# Designing a minibinder against 2'-5' RNA ligase

The target is a 2'-5' RNA ligase from Cytophagales.

Target sequence: MFAITSLLNPANAKRINRIVKSLETRFALDDVQDTPDPHLTYLLIGTRRLNDLKDMLREVATTTPPFSAYTTGLGVFPGENPVIYIPVLRSNDLNLLHQRVLDVTAPLCRASSTYGPDRWLPHLSLALHDTTPDLLGPVLGYLNKETYNLRLNVNNLAILRKKGDLFVQEEVFELTGKP

Starting binder: SQEDRSRKMIEYYFKSFTDHDIDIRFFRLNGDLYAAVYLTKKTPDGKPRPPKGIVFIPIDYQN

Computed backbone of the complex, before any changes:
């Protein structure tokens, strides 16, 4: 399984990793660190056509200029193991990149409906899998002492490959398109 | 109702979040139910204050 993503710029990656580490220290929440590179996910895909996937994403990257995306607030996907995250706002540029990723990958596999253009909720994960509903109040109270208004520099497309419990970088393409 | 069950779930999530009031607003986007939880710091005198935070909860979103 692969995740098609953008890796966060170094300054924002450092900030997210500091938050994630503080959740481990204070609440023993560390499963999110299975993928150590903070990122924004456009699509999860299972395919045996990795070279075709790379070629298609290289073309998207070389024809897309880098752009800014913005975050605000916190979010929770509910359940027995709730996901705590920072929502990313869907700007026109972000929606366009997401749609191009969907268009070029459509021949390779079917996307889950949650990654479709009407349902996709871009986000930066802070905690997942080892959470419980009882932890949400304390964790959110701790997190809500700060604001989460980040400016992200979207300048890459990255393929992360699932390897056991970890996702590792398979390929990173710089966005080099012209405005 | 789905909103009633979701309200109870969200109130449970925030039950130990005692220095704020919460205001839960439900909305639908393309048929899916969402909640915005506005966090307002409690005041001893009951004066209203602007919300100091927001938590976004997709209720029936599948991850």
């Amino acid at each position: 399984m692969f995740a098609i993503t953008s890796l966060l710029n170094p300054a924002n990656a450092k900030r997210i990793n500091r938050i994630v580490k503080s959740l481990e220290t204070r609440f023993a929440l560390d499963d999110v660190q299975d993928t150590p590179d903070p990122h924004l996910t456009y699509l999860l895909i299972g395919t045996r056509r990795l070279n075709d996937l790379k070629d298609m994403l290289r073309e998207v990257a070389t024809t897309t200029p880098p752009f800014s995306a913005y975050t605000t607030g916190l979010g929770v996907f509910p359940g027995e193991n709730p996901v705590i995250y920072i929502p990313v706002l869907r700007s026109n540029d972000l929606n366009l990149l997401h749609q191009r990723v969907l268009d070029v990958t459509a021949p390779l596999c079917r996307a889950s409906s949650t990654y479709g253009p009407d349902r996709w909720l871009p986000h930066l994960s802070l905690a997942l899998h080892d959470t419980t509903p009882d932890l949400l109040g304390p964790v959110l109270g701790y997190l809500n002492k700060e604001t989460y208004n980040l400016r992200l520099n979207v300048n890459n497309l990255a393929i992360l490959r699932k390897k056991g419990d970890l996702f590792v970088q398979e390929e990173v393409f710089e966005l080099t398109g012209k405005p | 109702s789905q909103e009633d069950r979701s309200r109870k779930m969200i109130e449970y999530y925030f039950k130990s979040f005692t220095d704020h009031d919460i205001d839960i607003r439900f909305f639908r986007l393309n048929g899916d139910l969402y909640a915005a939880v506005y966090l307002t710091k409690k005041t001893p005198d009951g004066k209203p204050r602007p919300p100091k935070g927001i938590v976004f909860i997709p209720i029936d979103y599948q991850n």

None of these binders has been made or tested, so every structure and binding effect is a prediction.

## The strands and the C-terminal loop

We begin with Y38F on the binder's second strand, where Y38 has no stable contact with the target. The substitution is likely a wash for predicted binding. F38 makes no stable contact either, suggesting that the lost hydroxyl matters little. Binder Y61 does pick up packing against target R119, but the starting design remains our baseline.

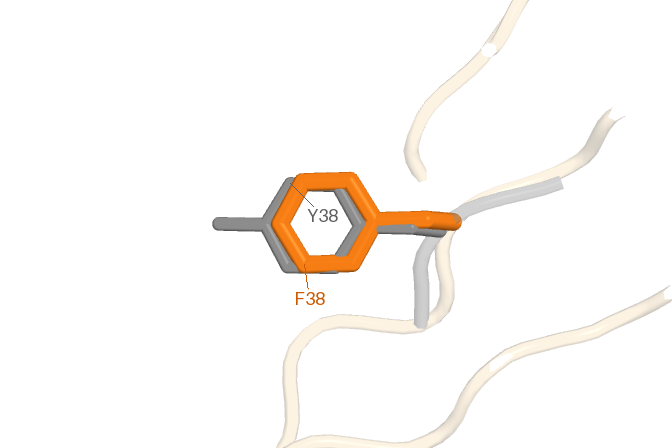
Y38F, with the old side chain in gray and the new in orange; target residues, blue in these close-ups, are too distant to appear. Dashes in these pictures mark polar contacts in a single prediction; the text follows the consensus of the predictions, so the two can differ.

The next variant combines H20Q, I57Y and P58I. Binder H20 only grazes target N144, while on the third strand I57 rests against target P78, and P58 against F77 and L121. Seemingly, this variant's predicted affinity is far lower than the baseline's, and no reliable bound structure emerges. Reshaping two adjacent hydrophobic contacts could spoil the fit, but we cannot separate the three substitutions.

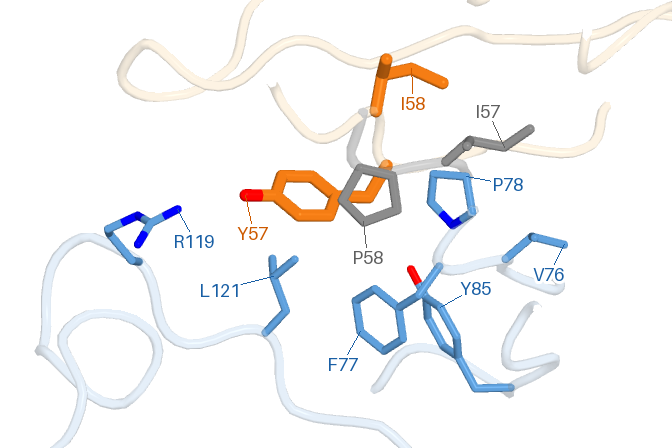
I57Y and P58I, overlaid on the baseline pose, near target F77, P78 and L121.

Now take K52L with Y61F. Binder K52, on the third strand, brushes target N144. Y61, in the C-terminal loop, packs against target F77, T114 and L121 and hydrogen-bonds to the T114 backbone. Note the outcome: this variant is predicted to bind much less tightly than the baseline. Its position on the target is uncertain, and either substitution could be responsible.

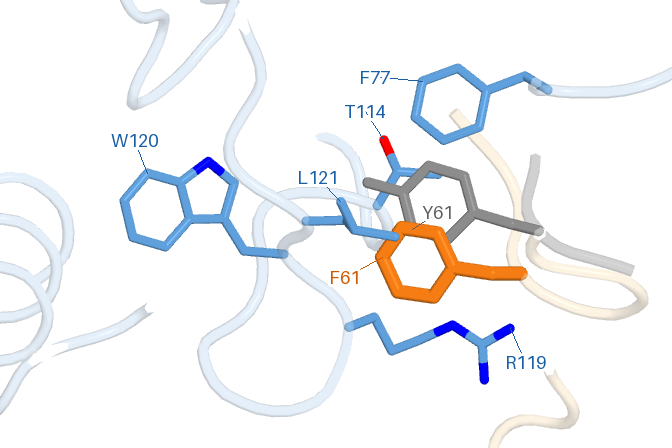
Y61F beside target F77, T114, R119 and L121.

Y61F alone keeps the ring and removes just the hydroxyl that bonds to target T114. It makes predicted binding far weaker, again without a dependable pose. Y61F is thus enough to account for the previous result, and we infer that ring packing needs the support of a hydrogen bond here.

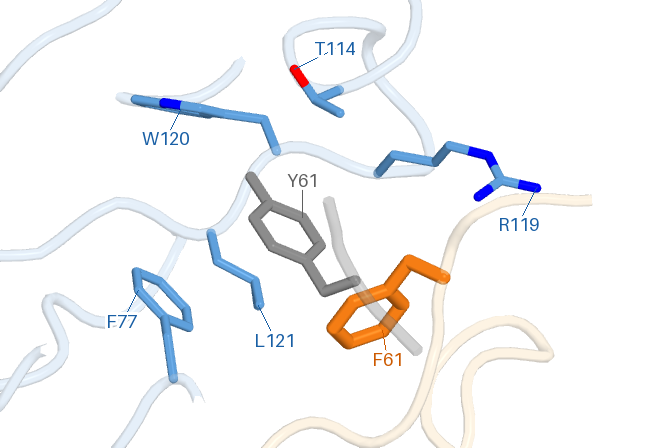
The single substitution Y61F among target F77, T114 and L121.

## The salt bridge and the first helix

Binder D32, on the second strand, forms a salt bridge with target R119. If we introduce D32E, what we see in the prediction is much looser binding, with no trustworthy complex. Glutamate keeps the charge but is one methylene longer, so the bridge probably depends on precise placement of the carboxylate.

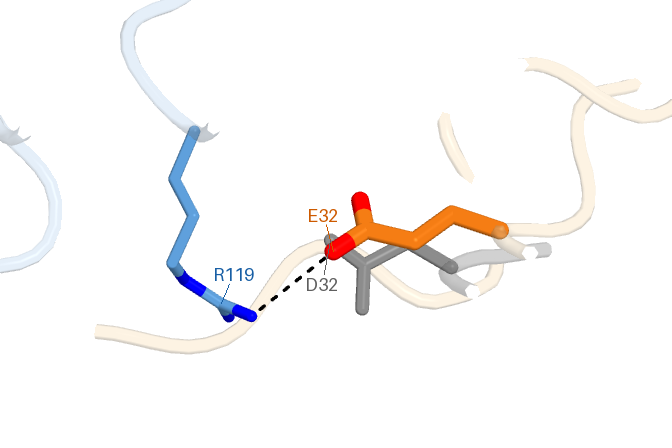
D32E and target R119.

Consider Y13K, N30S and D32K together. Y13, in the binder's first helix, packs against target P78, P133 and L136, hydrogen-bonds to the G79 backbone and shares a backbone hydrogen bond with G137. Binder N30 bonds to the backbone of target D118, and D32 pairs with R119. The combination appears to impair predicted binding severely, leaving the binding mode unresolved. Placing lysine on a hydrophobic patch and opposite an arginine are both plausible causes, though neither is isolated.

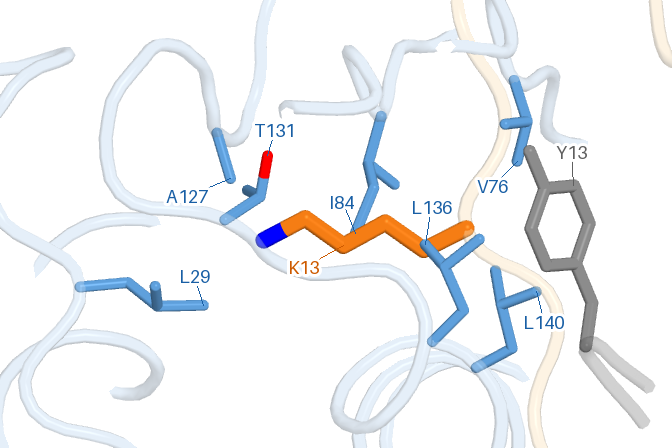
Y13K, overlaid on the baseline pose, near target V76, L136 and L140.

## The third strand and the aromatic contacts

Another variant carries G53V, F56H and Y61N. Binder G53 has only a glancing contact with target N144. F56 pairs its backbone with target L74 and V76 and packs against L121, which the Y61 ring also touches. The trio is likely a major setback for predicted binding, and the complex cannot be modelled with confidence. Two hydrophobic rings give way to smaller, more polar groups, which may leave L121 poorly covered, although the individual effects are unknown.

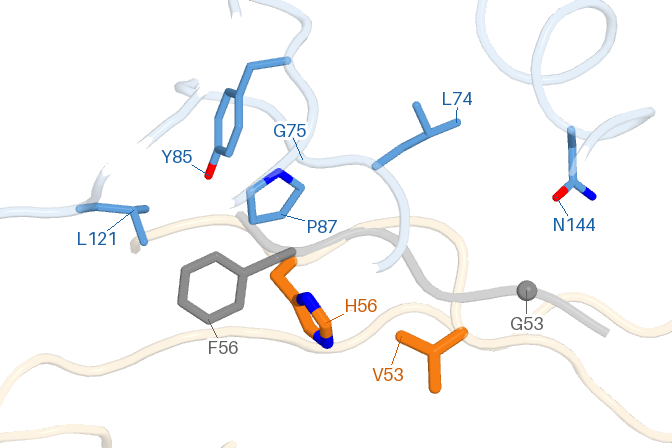
F56H and G53V near target L74, G75, L121 and N144.

Next we pair P58I with D60Q. Binder P58 sits against target F77 and L121, and D60, in the loop, makes marginal contact with R119. The computed affinity falls far below the baseline's, with no convincing pose. Proline may hold the end of the strand in shape, but P58I has only been tried in combination, and losing the D60 charge could also matter.

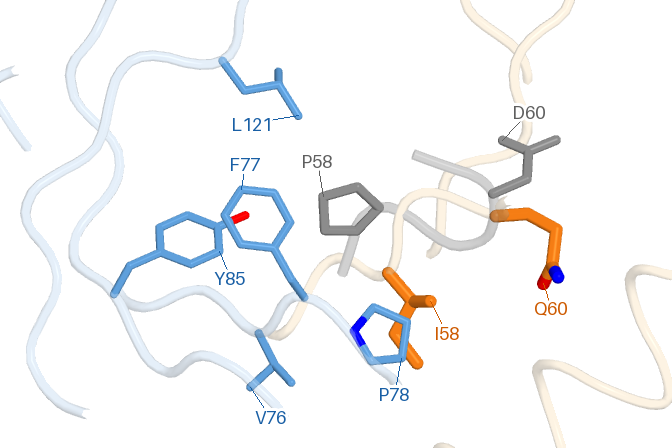
P58I and D60Q, overlaid on the baseline pose, with target F77, P78 and L121.

Y12F, K52R and Y61F are each conservative substitutions. Binder Y12, in the first helix, packs against target P133 and D134 and hydrogen-bonds to D134; K52 skims N144, and Y61 bonds to T114. This variant is expected to bind far less tightly than the baseline and has no well-defined pose. Since Y61F does as much alone, we learn little about the other two.

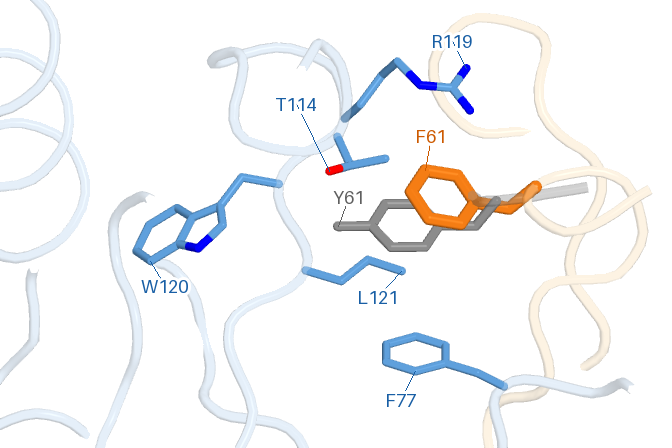
Y61F with target F77, T114 and L121 around it.

In the variant with Y13F, Y61I and Q62S, both replaced tyrosines bond to target backbone, Y13 at G79 and Y61 at T114, while binder Q62 lightly touches T114. These substitutions make modelled binding much weaker, and the binder cannot be placed reliably. Isoleucine offers neither a ring nor a side-chain hydrogen bond at position 61, which may be explanation enough. The worth of the Y13 hydroxyl remains open.

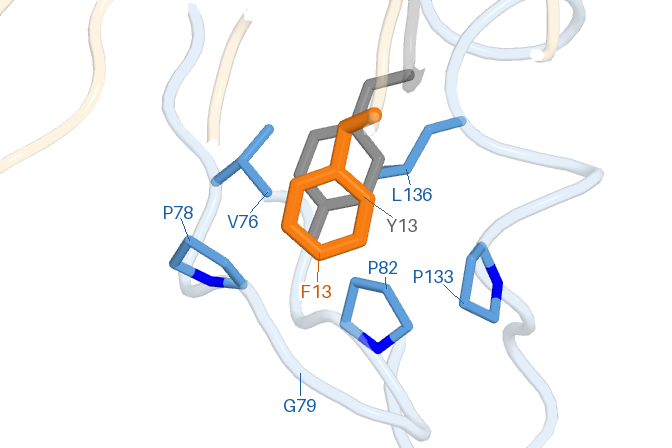
Y13F near target P78, G79, P133 and L136.

## Around target R119

Binder D60 lies at the fringe of the interface, scarcely reaching target R119. If we introduce D60E, we get far looser predicted binding and no credible pose. So slight a contact does not explain so large an effect.

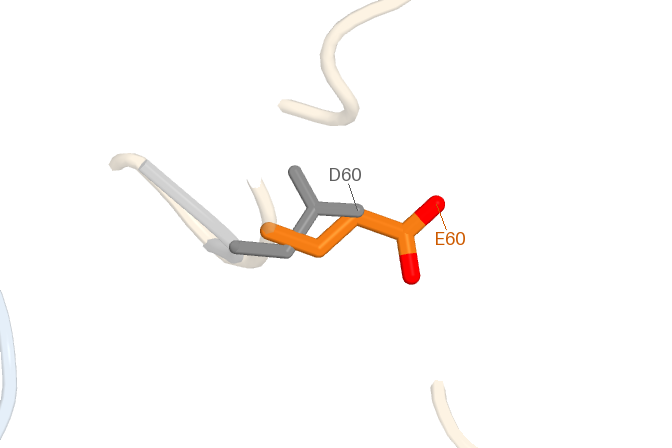
D60E, overlaid on the baseline pose, with no target residue near enough to be drawn.

D32Q replaces the binder's salt-bridge partner for target R119 with a longer, neutral amide. It appears to impair computed binding greatly, and the pose is again uncertain. Taken with D32E, this suggests that the site needs aspartate's short reach, and probably its charge too.

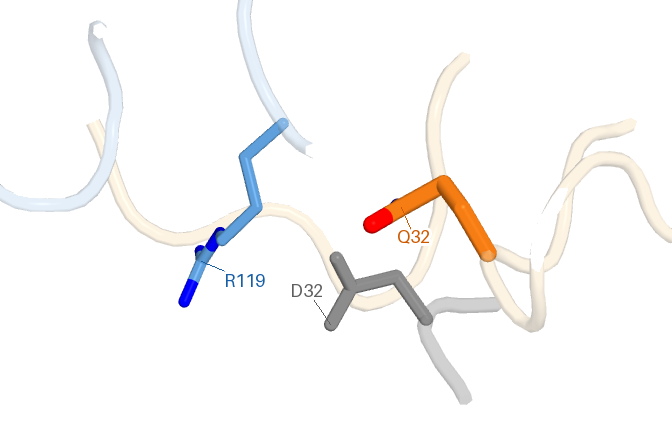
D32Q and target R119.

We turn to D4E, A36Y and Y61W. Binder D4, in the first helix, and A36, on the second strand, have no lasting target contacts, whereas Y61 packs against target F77, T114 and L121 and bonds to T114. The set is likely an improvement in predicted binding, and all three substitutions enter the baseline.

W61 keeps those packing partners, but its side chain bonds to the backbone of target R119 instead, and its own backbone also bonds to that residue. Binder Y34 loses its packing with target L121. Tryptophan, like tyrosine, combines a ring with a hydrogen-bond donor, which may be why it fits. E4 and Y36 still make no lasting contact, but they could act through the binder's fold, so we cannot credit W61 alone.

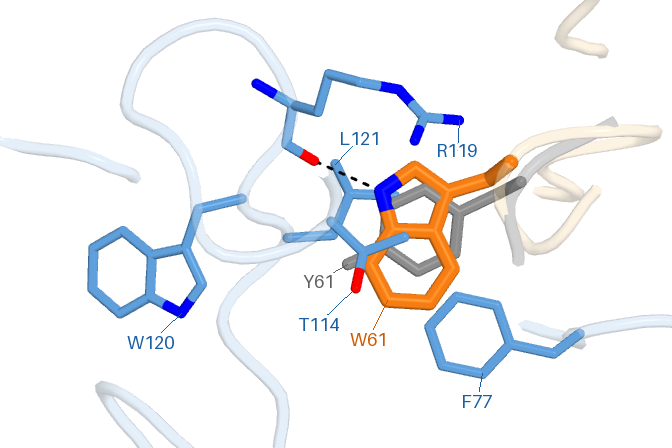
Y61W among target F77, T114, R119 and L121.

## The third strand and its neighboring loop

G53M adds a side chain to the binder's third strand, where glycine hardly touches target N144. This variant's predicted affinity is far higher than the baseline's, and it becomes the new baseline.

M53 packs against target L140 and N144, so its long, flexible side chain probably covers helix surface that glycine cannot reach. Elsewhere, binder Y12 gains packing with target P133 and D134, and Y13 a hydrogen bond to the G79 backbone. Binder F17 loses contact with target L140 and G141, and I54 its backbone bond to L74, so the interface seems to settle around the methionine.

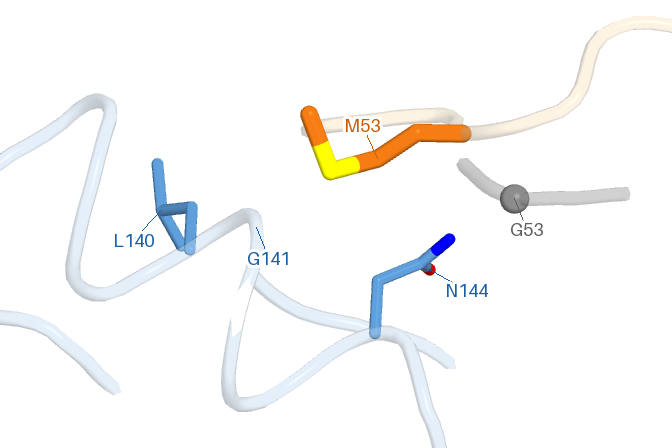
G53M beside target L140, G141 and N144.

Now combine K52D with W61Y. In the current baseline, the backbone of binder K52 bonds to target N144, while W61 packs against target F77, T114 and L121 and bonds to the R119 backbone. This variant is predicted to bind more tightly than the baseline, and both substitutions are kept.

D52 preserves the backbone bond. Y61 retains the tryptophan's contacts and adds packing against target R119. Binder N63 gains backbone-directed hydrogen bonds to target P78 and N81 and packs against V83, while D60 loses a backbone bond to R119. A better-seated C-terminal loop may explain the gain, but we cannot divide it between the two substitutions.

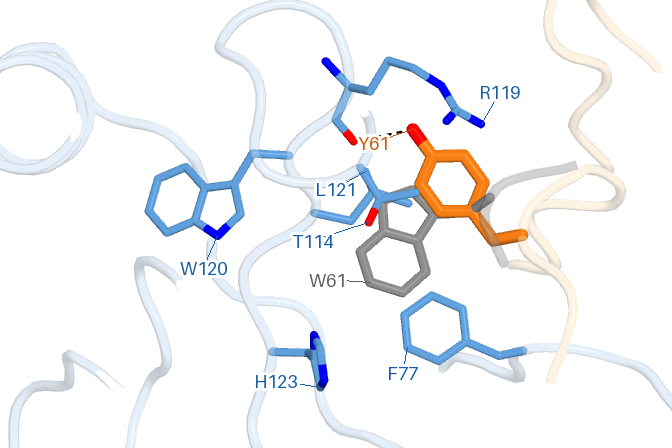
W61Y among target F77, T114, R119 and L121.

## The whole interface

This last variant is the best overall, with far stronger predicted binding than the starting design and a confidently modelled interface. Its net substitutions are D4E, A36Y, K52D and G53M, since position 61 has returned to tyrosine.

Final binder: SQEERSRKMIEYYFKSFTDHDIDIRFFRLNGDLYAYVYLTKKTPDGKPRPPDMIVFIPIDYQN

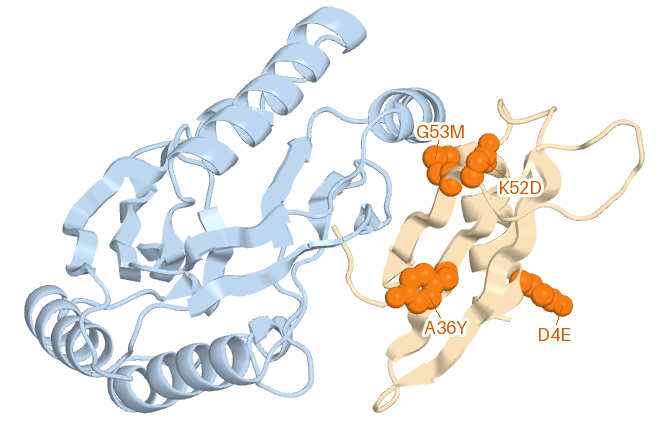
The final complex, with the target pale blue, the binder pale orange and side chains that differ from the start as orange spheres.

The predictions favor a binder strand that pairs with target L74 and V76 through the backbone of F56, with I57 and P58 covering target P78, F77 and L121. Methionine at binder position 53, reaching target L140 and N144, gives the clearest single gain. In the first helix, binder M9, Y12, Y13 and F14 supply hydrophobic and aromatic packing against target P78, P133, L136 and L140, although none was varied alone. Binder K15 adds a salt bridge to target D134, and N63 secures the tail near target P78 and N81.

At binder position 61, the predictions favor an aromatic ring that can donate a hydrogen bond to target backbone, meaning tyrosine or tryptophan. At position 32, they favor aspartate facing target R119. They argue against phenylalanine at 61, glutamate or glutamine at 32, and glutamate at 60, and more tentatively against replacing P58. On this target, even a lost hydroxyl or an extra methylene can be expected to carry a large cost.